# Reshaping a minibinder against lumazine synthase

An arginine stands out from a helix of the target, bacterial 6,7-dimethyl-8-ribityllumazine synthase, offering a charged tip for hydrogen bonds and a long stem for nonpolar contact. A 73-residue minibinder settles around it.

Target sequence: MQPVIHQGRLNAEGFRFAIVASRWNDFLTARLLEGALDALERLGADEKAVEIFKVPGSFEIPLMARRCAQTSKWDAVICLGTIIRGQTPHFDYIAGEVTKGIAQAGMETGVPVVYGIITADTLEQAIDRAGVKLGNKGFEAAMSAVELVNLYKVMSDK

Starting binder: QSILNVLTVEETRDLAYQLSAPVMKRLREAYRKSQSEEFVEKLRKIWKKAKEEGLSEEEVDKLVEELIEEFTQ

Predicted starting complex, target first:
């Protein structure tokens, strides 16, 4: 049996992307941002079609992502931030609220809102996910966003 | 017209990780101008060779640059 398979290509040309990035832990989040921009460039995004919204911290990401998605100006929203255990007394609650808020923003708007947040137990683990041999989580989030916008377009072009 | 619409997701992901950003851009531009199926066939052969032989990023860049030169001359 061979069902029809729909798959989004990794082509960013002609799509518009909003990046919501926290300023907290700017060192690591900046590396995530570099990775996301690198992926978008490699996949053909126009720099004029990519805009960055800096927010104070990771807790503010879901609200800004929802606002970006609600405008219908962006084909996808890429969320970038870093949350490290031991730097906040309520790590599990904050990480959970950020994750839930990002998921809700996509579900409520129908726009891909992609999770590119490092959540790590230690600073060393967080560094490993920000542009080293195991990949850059920002790079991977941008690639996911590109794949999703293309998949959504396949559905819309029917 | 974009080669990124011709390549599979896995092919594109592999190339995005293995090529330098400048070479990736020139690859996209070269295909946009040539629109050649032979270009795509040769690119896939280079990638197959790169994976089988464990070629470095620099080695893969060089092979892809040579392919680009062939189709932009």

All structures and binding outcomes here are computed, and none is measured in an experiment. Each round makes one substitution in the best binder so far, called the reference.

## Round 1: A16M

Q: Binder Ala16, in helix 1, makes a backbone hydrogen bond with target Arg42. Is A16M a stronger binder, a weaker binder, or no change?

A: A stronger binder, by prediction. Met16 keeps the bond and nestles among target Ala39, Arg42, Leu43, Phe139 and Met143, while binder Tyr17 also reaches Met143. The long, flexible side chain probably fills a hydrophobic pocket that alanine leaves empty. A16M is carried forward.

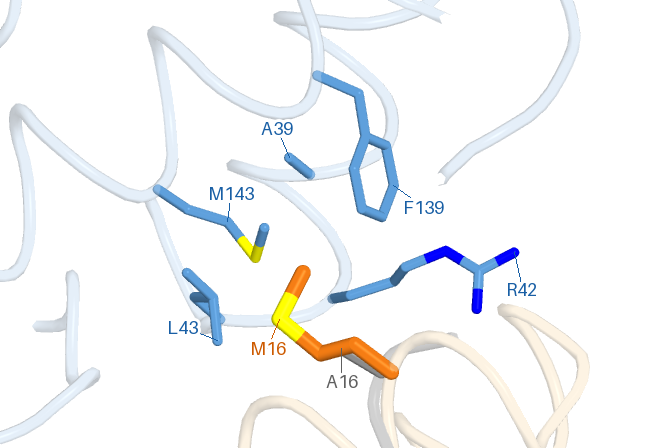
A16M, with the old side chain gray, the new one orange, and target Ala39, Arg42, Leu43, Phe139 and Met143 blue. The close-ups each come from a single predicted structure, whose polar contacts are dashed; the text follows the consensus of the predictions, so the two can differ.

## Round 2: R28L

Q: Binder Arg28, in helix 2, forms a salt bridge with target Glu13 and hydrogen-bonds to the backbone of target Glu41 and Arg42. Does R28L hurt or help binding?

A: It is predicted to hurt. Leucine only grazes target Arg42 and Gly44, and probably lacks the reach and polarity this spot needs. Arg28 stays.

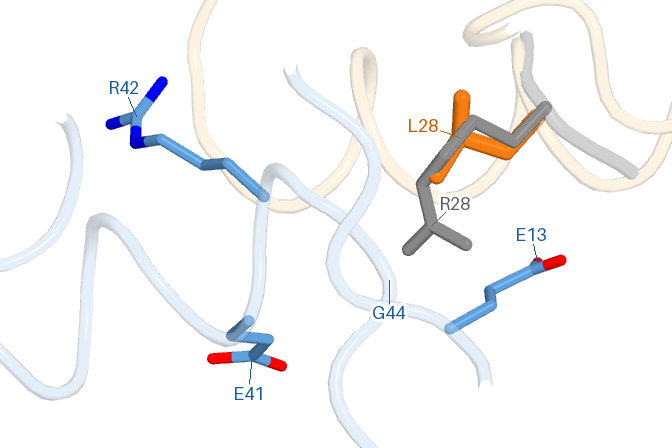
R28L beside target Glu13, Glu41, Arg42 and Gly44.

## Round 3: W47R

Q: Binder Trp47, in helix 3, has no lasting contact with the target. How does W47R compare with the reference?

A: It is predicted to outperform the reference. Arg47 also stays off the target, but contacts appear elsewhere: binder Asn5 makes a backbone hydrogen bond with target Arg9, binder Val9 meets target Glu147, and binder Arg13 forms a salt bridge with target Glu140. The effect may be indirect, through how the helices settle. W47R joins A16M in the reference.

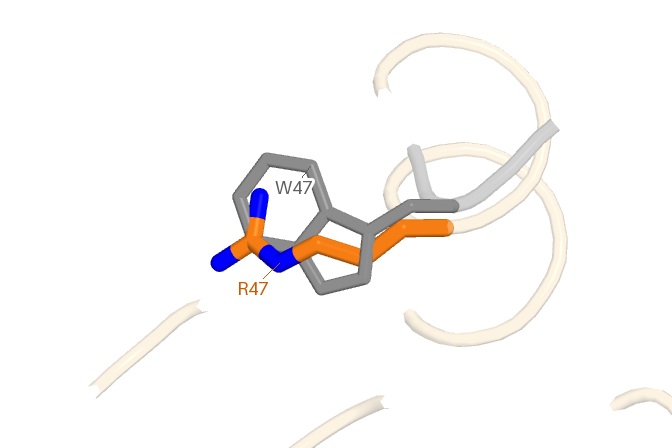
W47R, with no target residue near enough to draw.

## Round 4: L4A

Q: Binder Leu4, in the opening loop, rests against target Asn11 and Leu43. Is the binder worse than the reference after L4A?

A: Yes, it is predicted to bind far worse. Ala4 touches Asn11 but misses Leu43. Binder Asn5 loses its bond to target Arg9, and binder Val9 leaves target Arg9 and Glu147. Leucine probably anchors this whole stretch, and it stays.

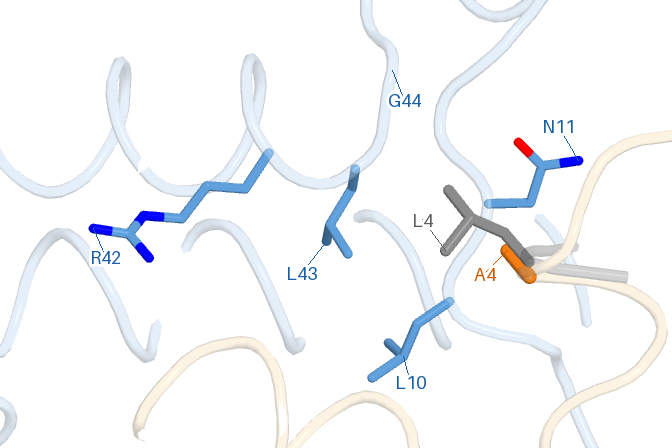
L4A near target Leu10, Asn11 and Leu43.

## Round 5: R32Y

Q: Binder Arg32, in helix 2, forms a salt bridge with target Glu13. Does R32Y do anything to binding at all?

A: Not really, the prediction is neutral. Tyrosine lies against Glu13 and hydrogen-bonds to it, suggesting that a charge is optional here. The reference keeps Arg32.

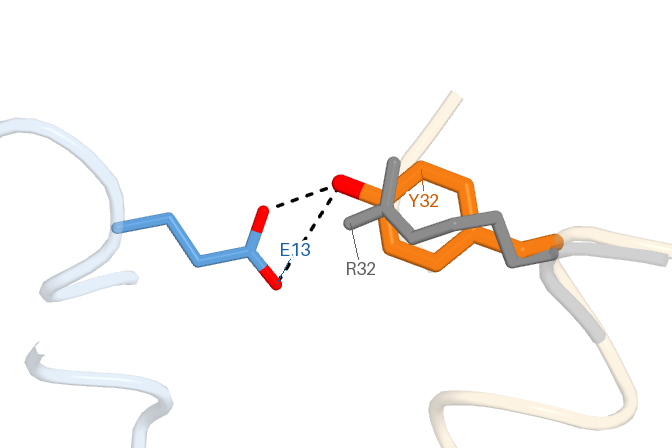
R32Y beside target Glu13.

## Round 6: E57D

Q: Binder Glu57, in helix 4, makes a salt bridge with target Lys133. Could E57D cost the binder some of its grip?

A: Yes, the modelled grip loosens. Aspartate has the same charge but holds no stable target contact. Being one carbon shorter, it probably falls short of the lysine. Glu57 stays.

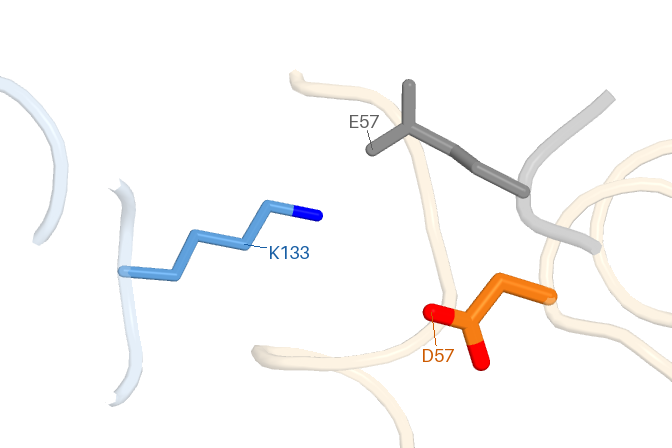
E57D beside target Lys133.

## Round 7: V9I

Q: Binder Val9, in helix 1, sits against target Arg9, Leu10 and Glu147. Where does V9I belong: stronger, weaker, or no change?

A: No change is predicted. Isoleucine keeps those neighbours and adds target Gly8, but its extra carbon apparently buries too little to matter. Val9 stays.

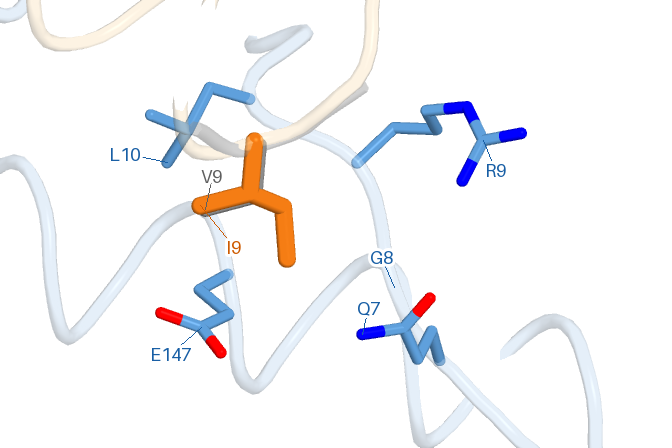
V9I among target Gly8, Arg9, Leu10 and Glu147.

## Round 8: M24F

Q: Binder Met24, in helix 2, leans on target Arg42. Does M24F help binding or hurt it?

A: Neither, as modelled. Phenylalanine also leans on Arg42, so either nonpolar side chain seems adequate. Binder Asn5 loses close contact with target Asn11, and binder Met16 its backbone bond with target Lys133, at no evident cost. Met24 stays.

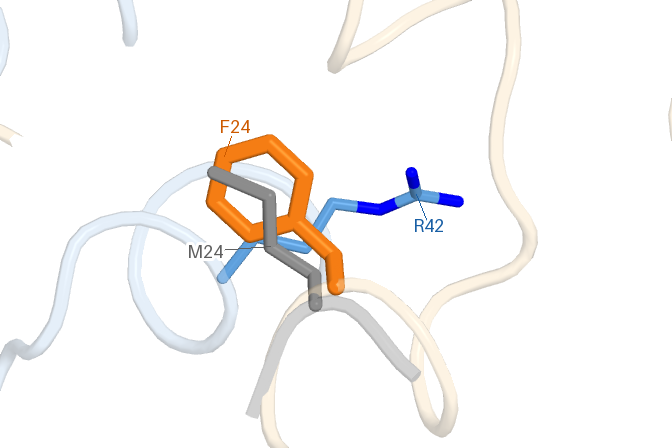
M24F beside target Arg42.

## Round 9: R32S

Q: Binder Arg32 pairs its charge with target Glu13. How does the much smaller serine of R32S fare against the reference?

A: It is expected to match the reference. Ser32 has no persistent target contact, so this salt bridge looks dispensable, perhaps because binder Arg28 already engages the same glutamate. The reference is unchanged.

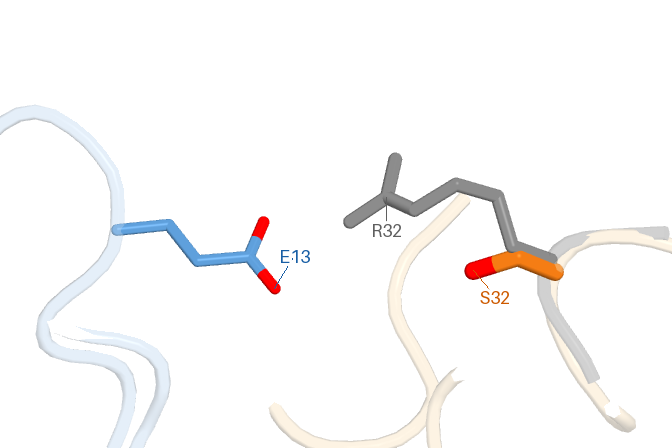
R32S near target Glu13.

## Round 10: L19Q

Q: Binder Leu19, in the loop after helix 1, makes backbone hydrogen bonds with target Arg42 and Lys133. Does L19Q leave a worse binder than the reference?

A: Yes, predicted binding is far worse. Gln19 keeps the Arg42 bond, but both it and binder Met16 lose their bonds to Lys133. Binder Val9 and Tyr17 leave target Arg9 and Met143 respectively, though binder Ala21 gains target Glu41. Leucine's side chain probably braces the binder's own loop, positioning its backbone. Leu19 stays.

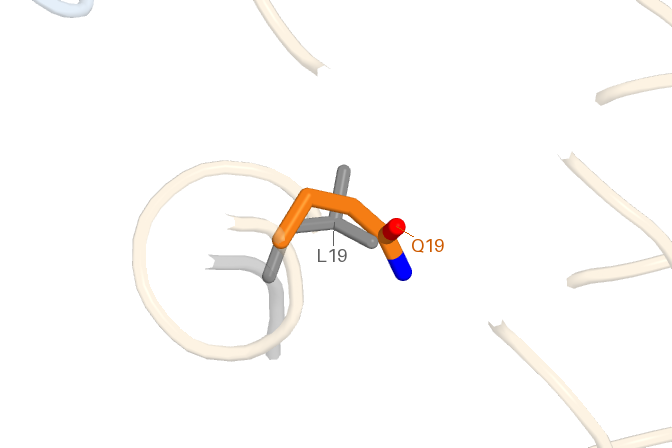
L19Q, with no target residue close enough to show.

## Round 11: L4R

Q: Binder Leu4 lies against target Asn11 and Leu43. Does L4R have any effect on binding?

A: Yes, it greatly weakens predicted binding. Arg4 still touches those residues, hydrogen-bonds to Asn11 and the Leu43 backbone, and adds a salt bridge with target Glu13. However, binder Asn5, Met16 and Met24 each give up contact with the target. The new polar bonds probably cannot repay the cost of putting a bulky, charged group in a spot suited to leucine. Leu4 stays.

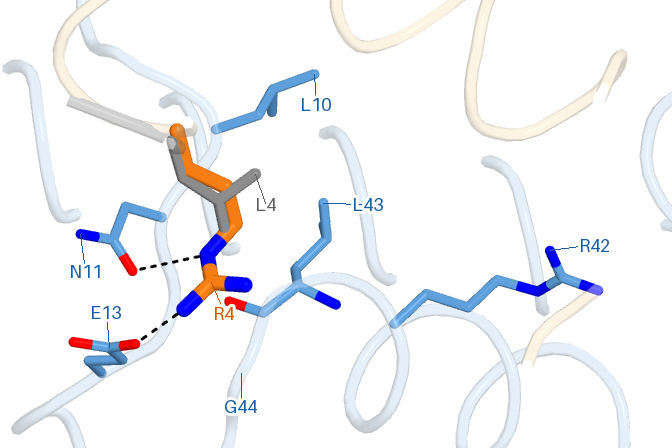
L4R among target Asn11, Glu13 and Leu43.

## Round 12: Q18Y

Q: Binder Gln18, at the end of helix 1, makes no consistent target contact. Could Q18Y loosen the binder's hold?

A: Yes, the predicted hold weakens. Tyr18 merely brushes target Lys133, while binder Met16 loses its bond to that lysine and binder Tyr17 stops resting against it. Binder Asn5 also eases off target Asn11. The ring may disturb the fit around the lysine. Gln18 stays.

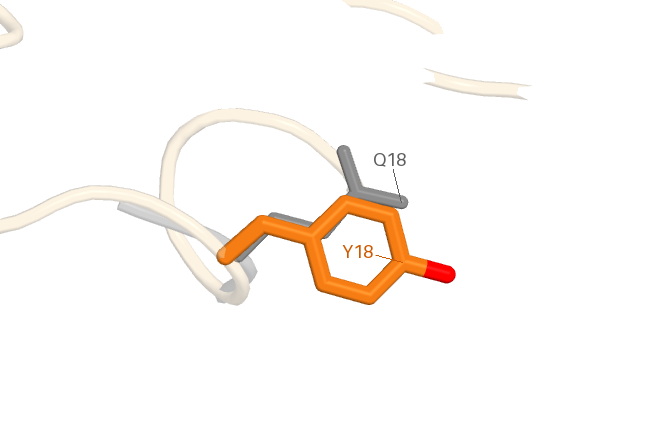
Q18Y, with no target residue within drawing range.

## Round 13: L19Y

Q: Binder Leu19 has backbone bonds with target Arg42 and Lys133. Does L19Y count as stronger, weaker, or no change?

A: Much weaker, by prediction. As with glutamine, binder positions 16 and 19 lose their bonds to target Lys133, binder Tyr17 leaves target Met143, and binder Ala21 meets target Glu41. Similar shifts from such different side chains suggest that the loop depends on leucine's size and shape. Leu19 stays.

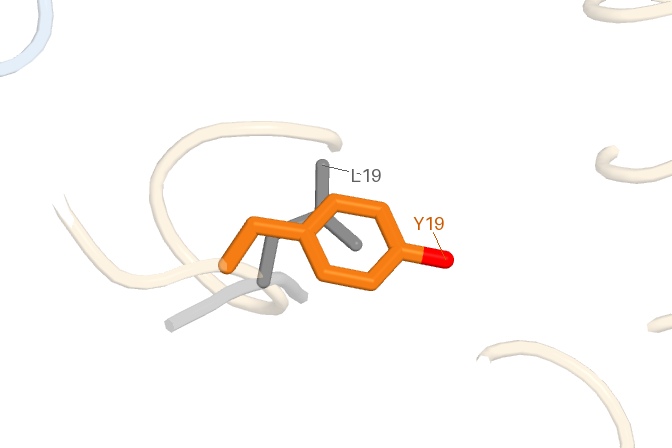
L19Y, with no target residue near enough to appear.

## Round 14: M16V

Q: Binder Met16 touches target Ala39, Arg42, Leu43, Phe139 and Met143, and has backbone bonds with target Arg42 and Lys133. Does M16V hurt or help?

A: It hurts predicted binding. Valine retains only Arg42 and Phe139 as partners, and a new hydrogen bond from binder Ser2 to target Glu13 does not compensate. Valine is probably too short to fill the pocket. Met16 stays.

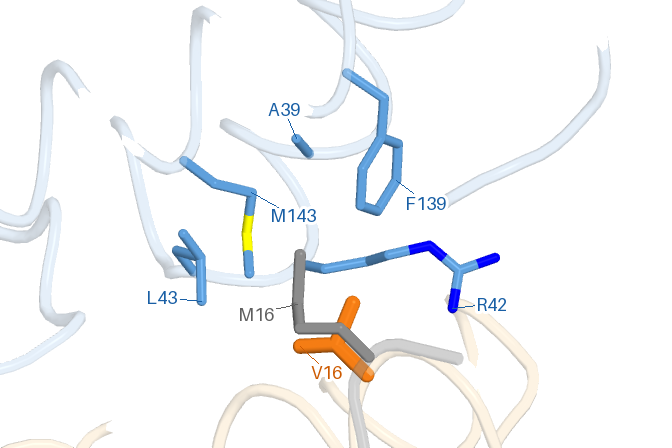
M16V among target Ala39, Arg42, Leu43, Phe139 and Met143.

## Round 15: M16L

Q: Binder Met16 spans the pocket from target Ala39 to Phe139. How does M16L, similar in bulk, compare with the reference?

A: It is expected to underperform the reference. Leucine reaches most of the pocket but misses Ala39 and loses the backbone bonds. Binder Tyr17 also loses contacts with target Lys133, Phe139 and Glu140. A forked side chain probably cannot thread as deeply as methionine, which stays.

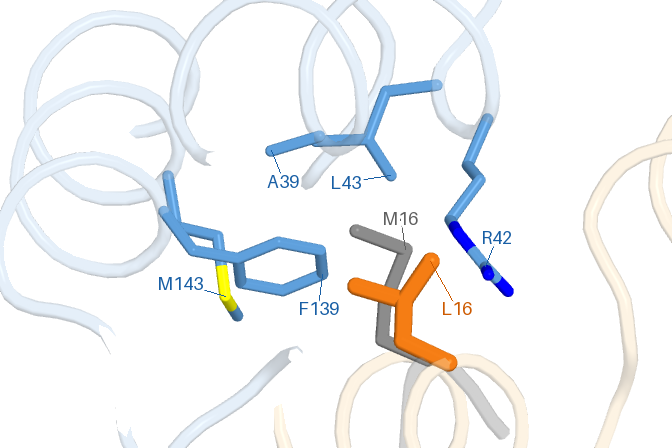
M16L with target Ala39, Arg42, Leu43, Phe139 and Met143.

## Round 16: M16A

Q: Binder Met16 sits among target Leu43, Phe139 and their neighbours. Is the binder worse after M16A, which restores the starting residue with Arg47 now present?

A: Yes, it binds worse in the prediction. Alanine keeps only the backbone bond with target Arg42. Filling the pocket appears to matter with either residue at binder position 47. Met16 stays.

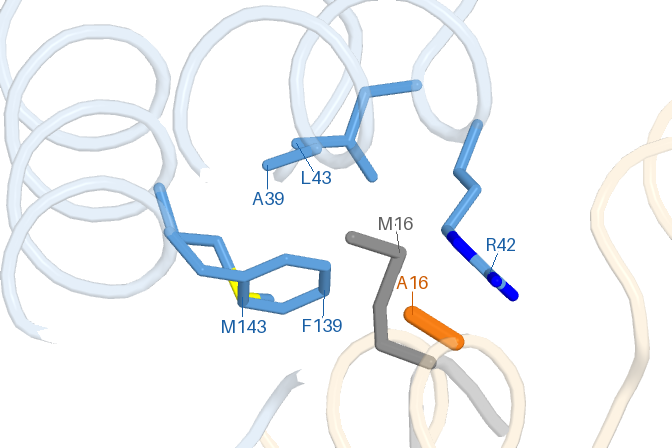
M16A near target Ala39, Arg42, Leu43, Phe139 and Met143.

## Round 17: M16G

Q: Binder Met16 projects from helix 1 into the pocket beside target Arg42. Does M16G change binding at all?

A: Yes, computed binding weakens sharply. Only the backbone bond with Arg42 remains at this position, and binder Tyr17 leaves target Met143. Glycine empties the pocket and probably also destabilizes the helix, which would explain a larger loss than with alanine. Met16 stays.

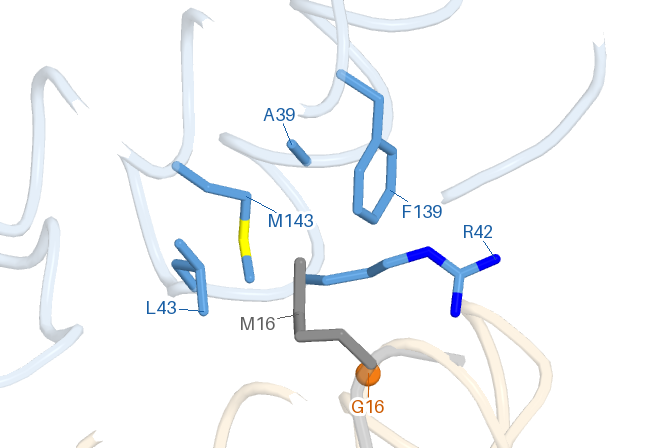
M16G beside target Ala39, Arg42, Leu43, Phe139 and Met143.

## Round 18: M16I

Q: Binder Met16 contacts target Ala39 and Arg42 as well as Leu43, Phe139 and Met143. Could M16I cost some grip?

A: Yes, the predicted grip loosens greatly. Isoleucine loses Ala39 and Arg42 but keeps the others, along with the backbone bond to target Lys133. Binder Arg13 parts from target Glu140 and Met143. Branching next to the backbone, combined with more bulk than valine, may push helix 1 out of place. Met16 stays.

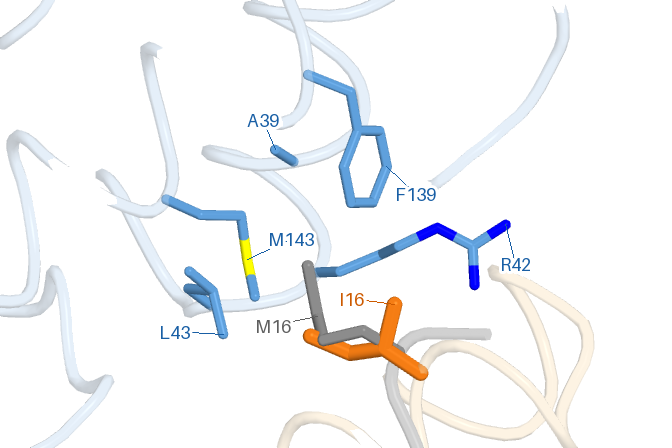
M16I among target Ala39, Arg42, Leu43, Phe139 and Met143.

## The design with A16M and W47R

The best design carries A16M and W47R. It is predicted to bind far better than the start, and its interface is modelled with confidence.

Final binder: QSILNVLTVEETRDLMYQLSAPVMKRLREAYRKSQSEEFVEKLRKIRKKAKEEGLSEEEVDKLVEELIEEFTQ

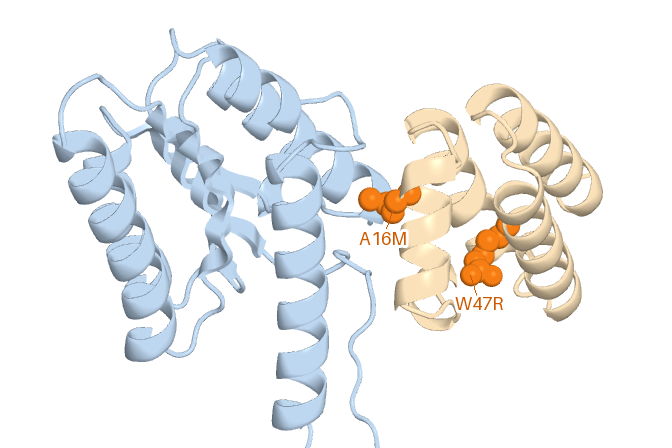
The whole complex, with the target pale blue, the binder pale orange, and binder Met16 and Arg47 side chains as orange spheres.

## What this target wants

The predictions favor a long, unbranched, nonpolar side chain at binder position 16, where methionine fits the pocket formed by target Ala39, Arg42, Leu43, Phe139 and Met143. They also favor leucine at position 4, against target Asn11 and Leu43, and at position 19, where it probably shapes the loop that bonds to target Arg42 and Lys133.

Among charged residues, they favor binder Arg28 facing target Glu13 and the nearby backbone, and binder Glu57 reaching target Lys133. Arginine is preferred to tryptophan at binder position 47, though no direct contact explains why. Binder positions 9, 24 and 32 tolerate the substitutions tried.

The predictions argue against small or branched residues at 16, alanine or arginine at 4, glutamine or tyrosine at 19, tyrosine at 18, leucine at 28 and a shorter acid at 57.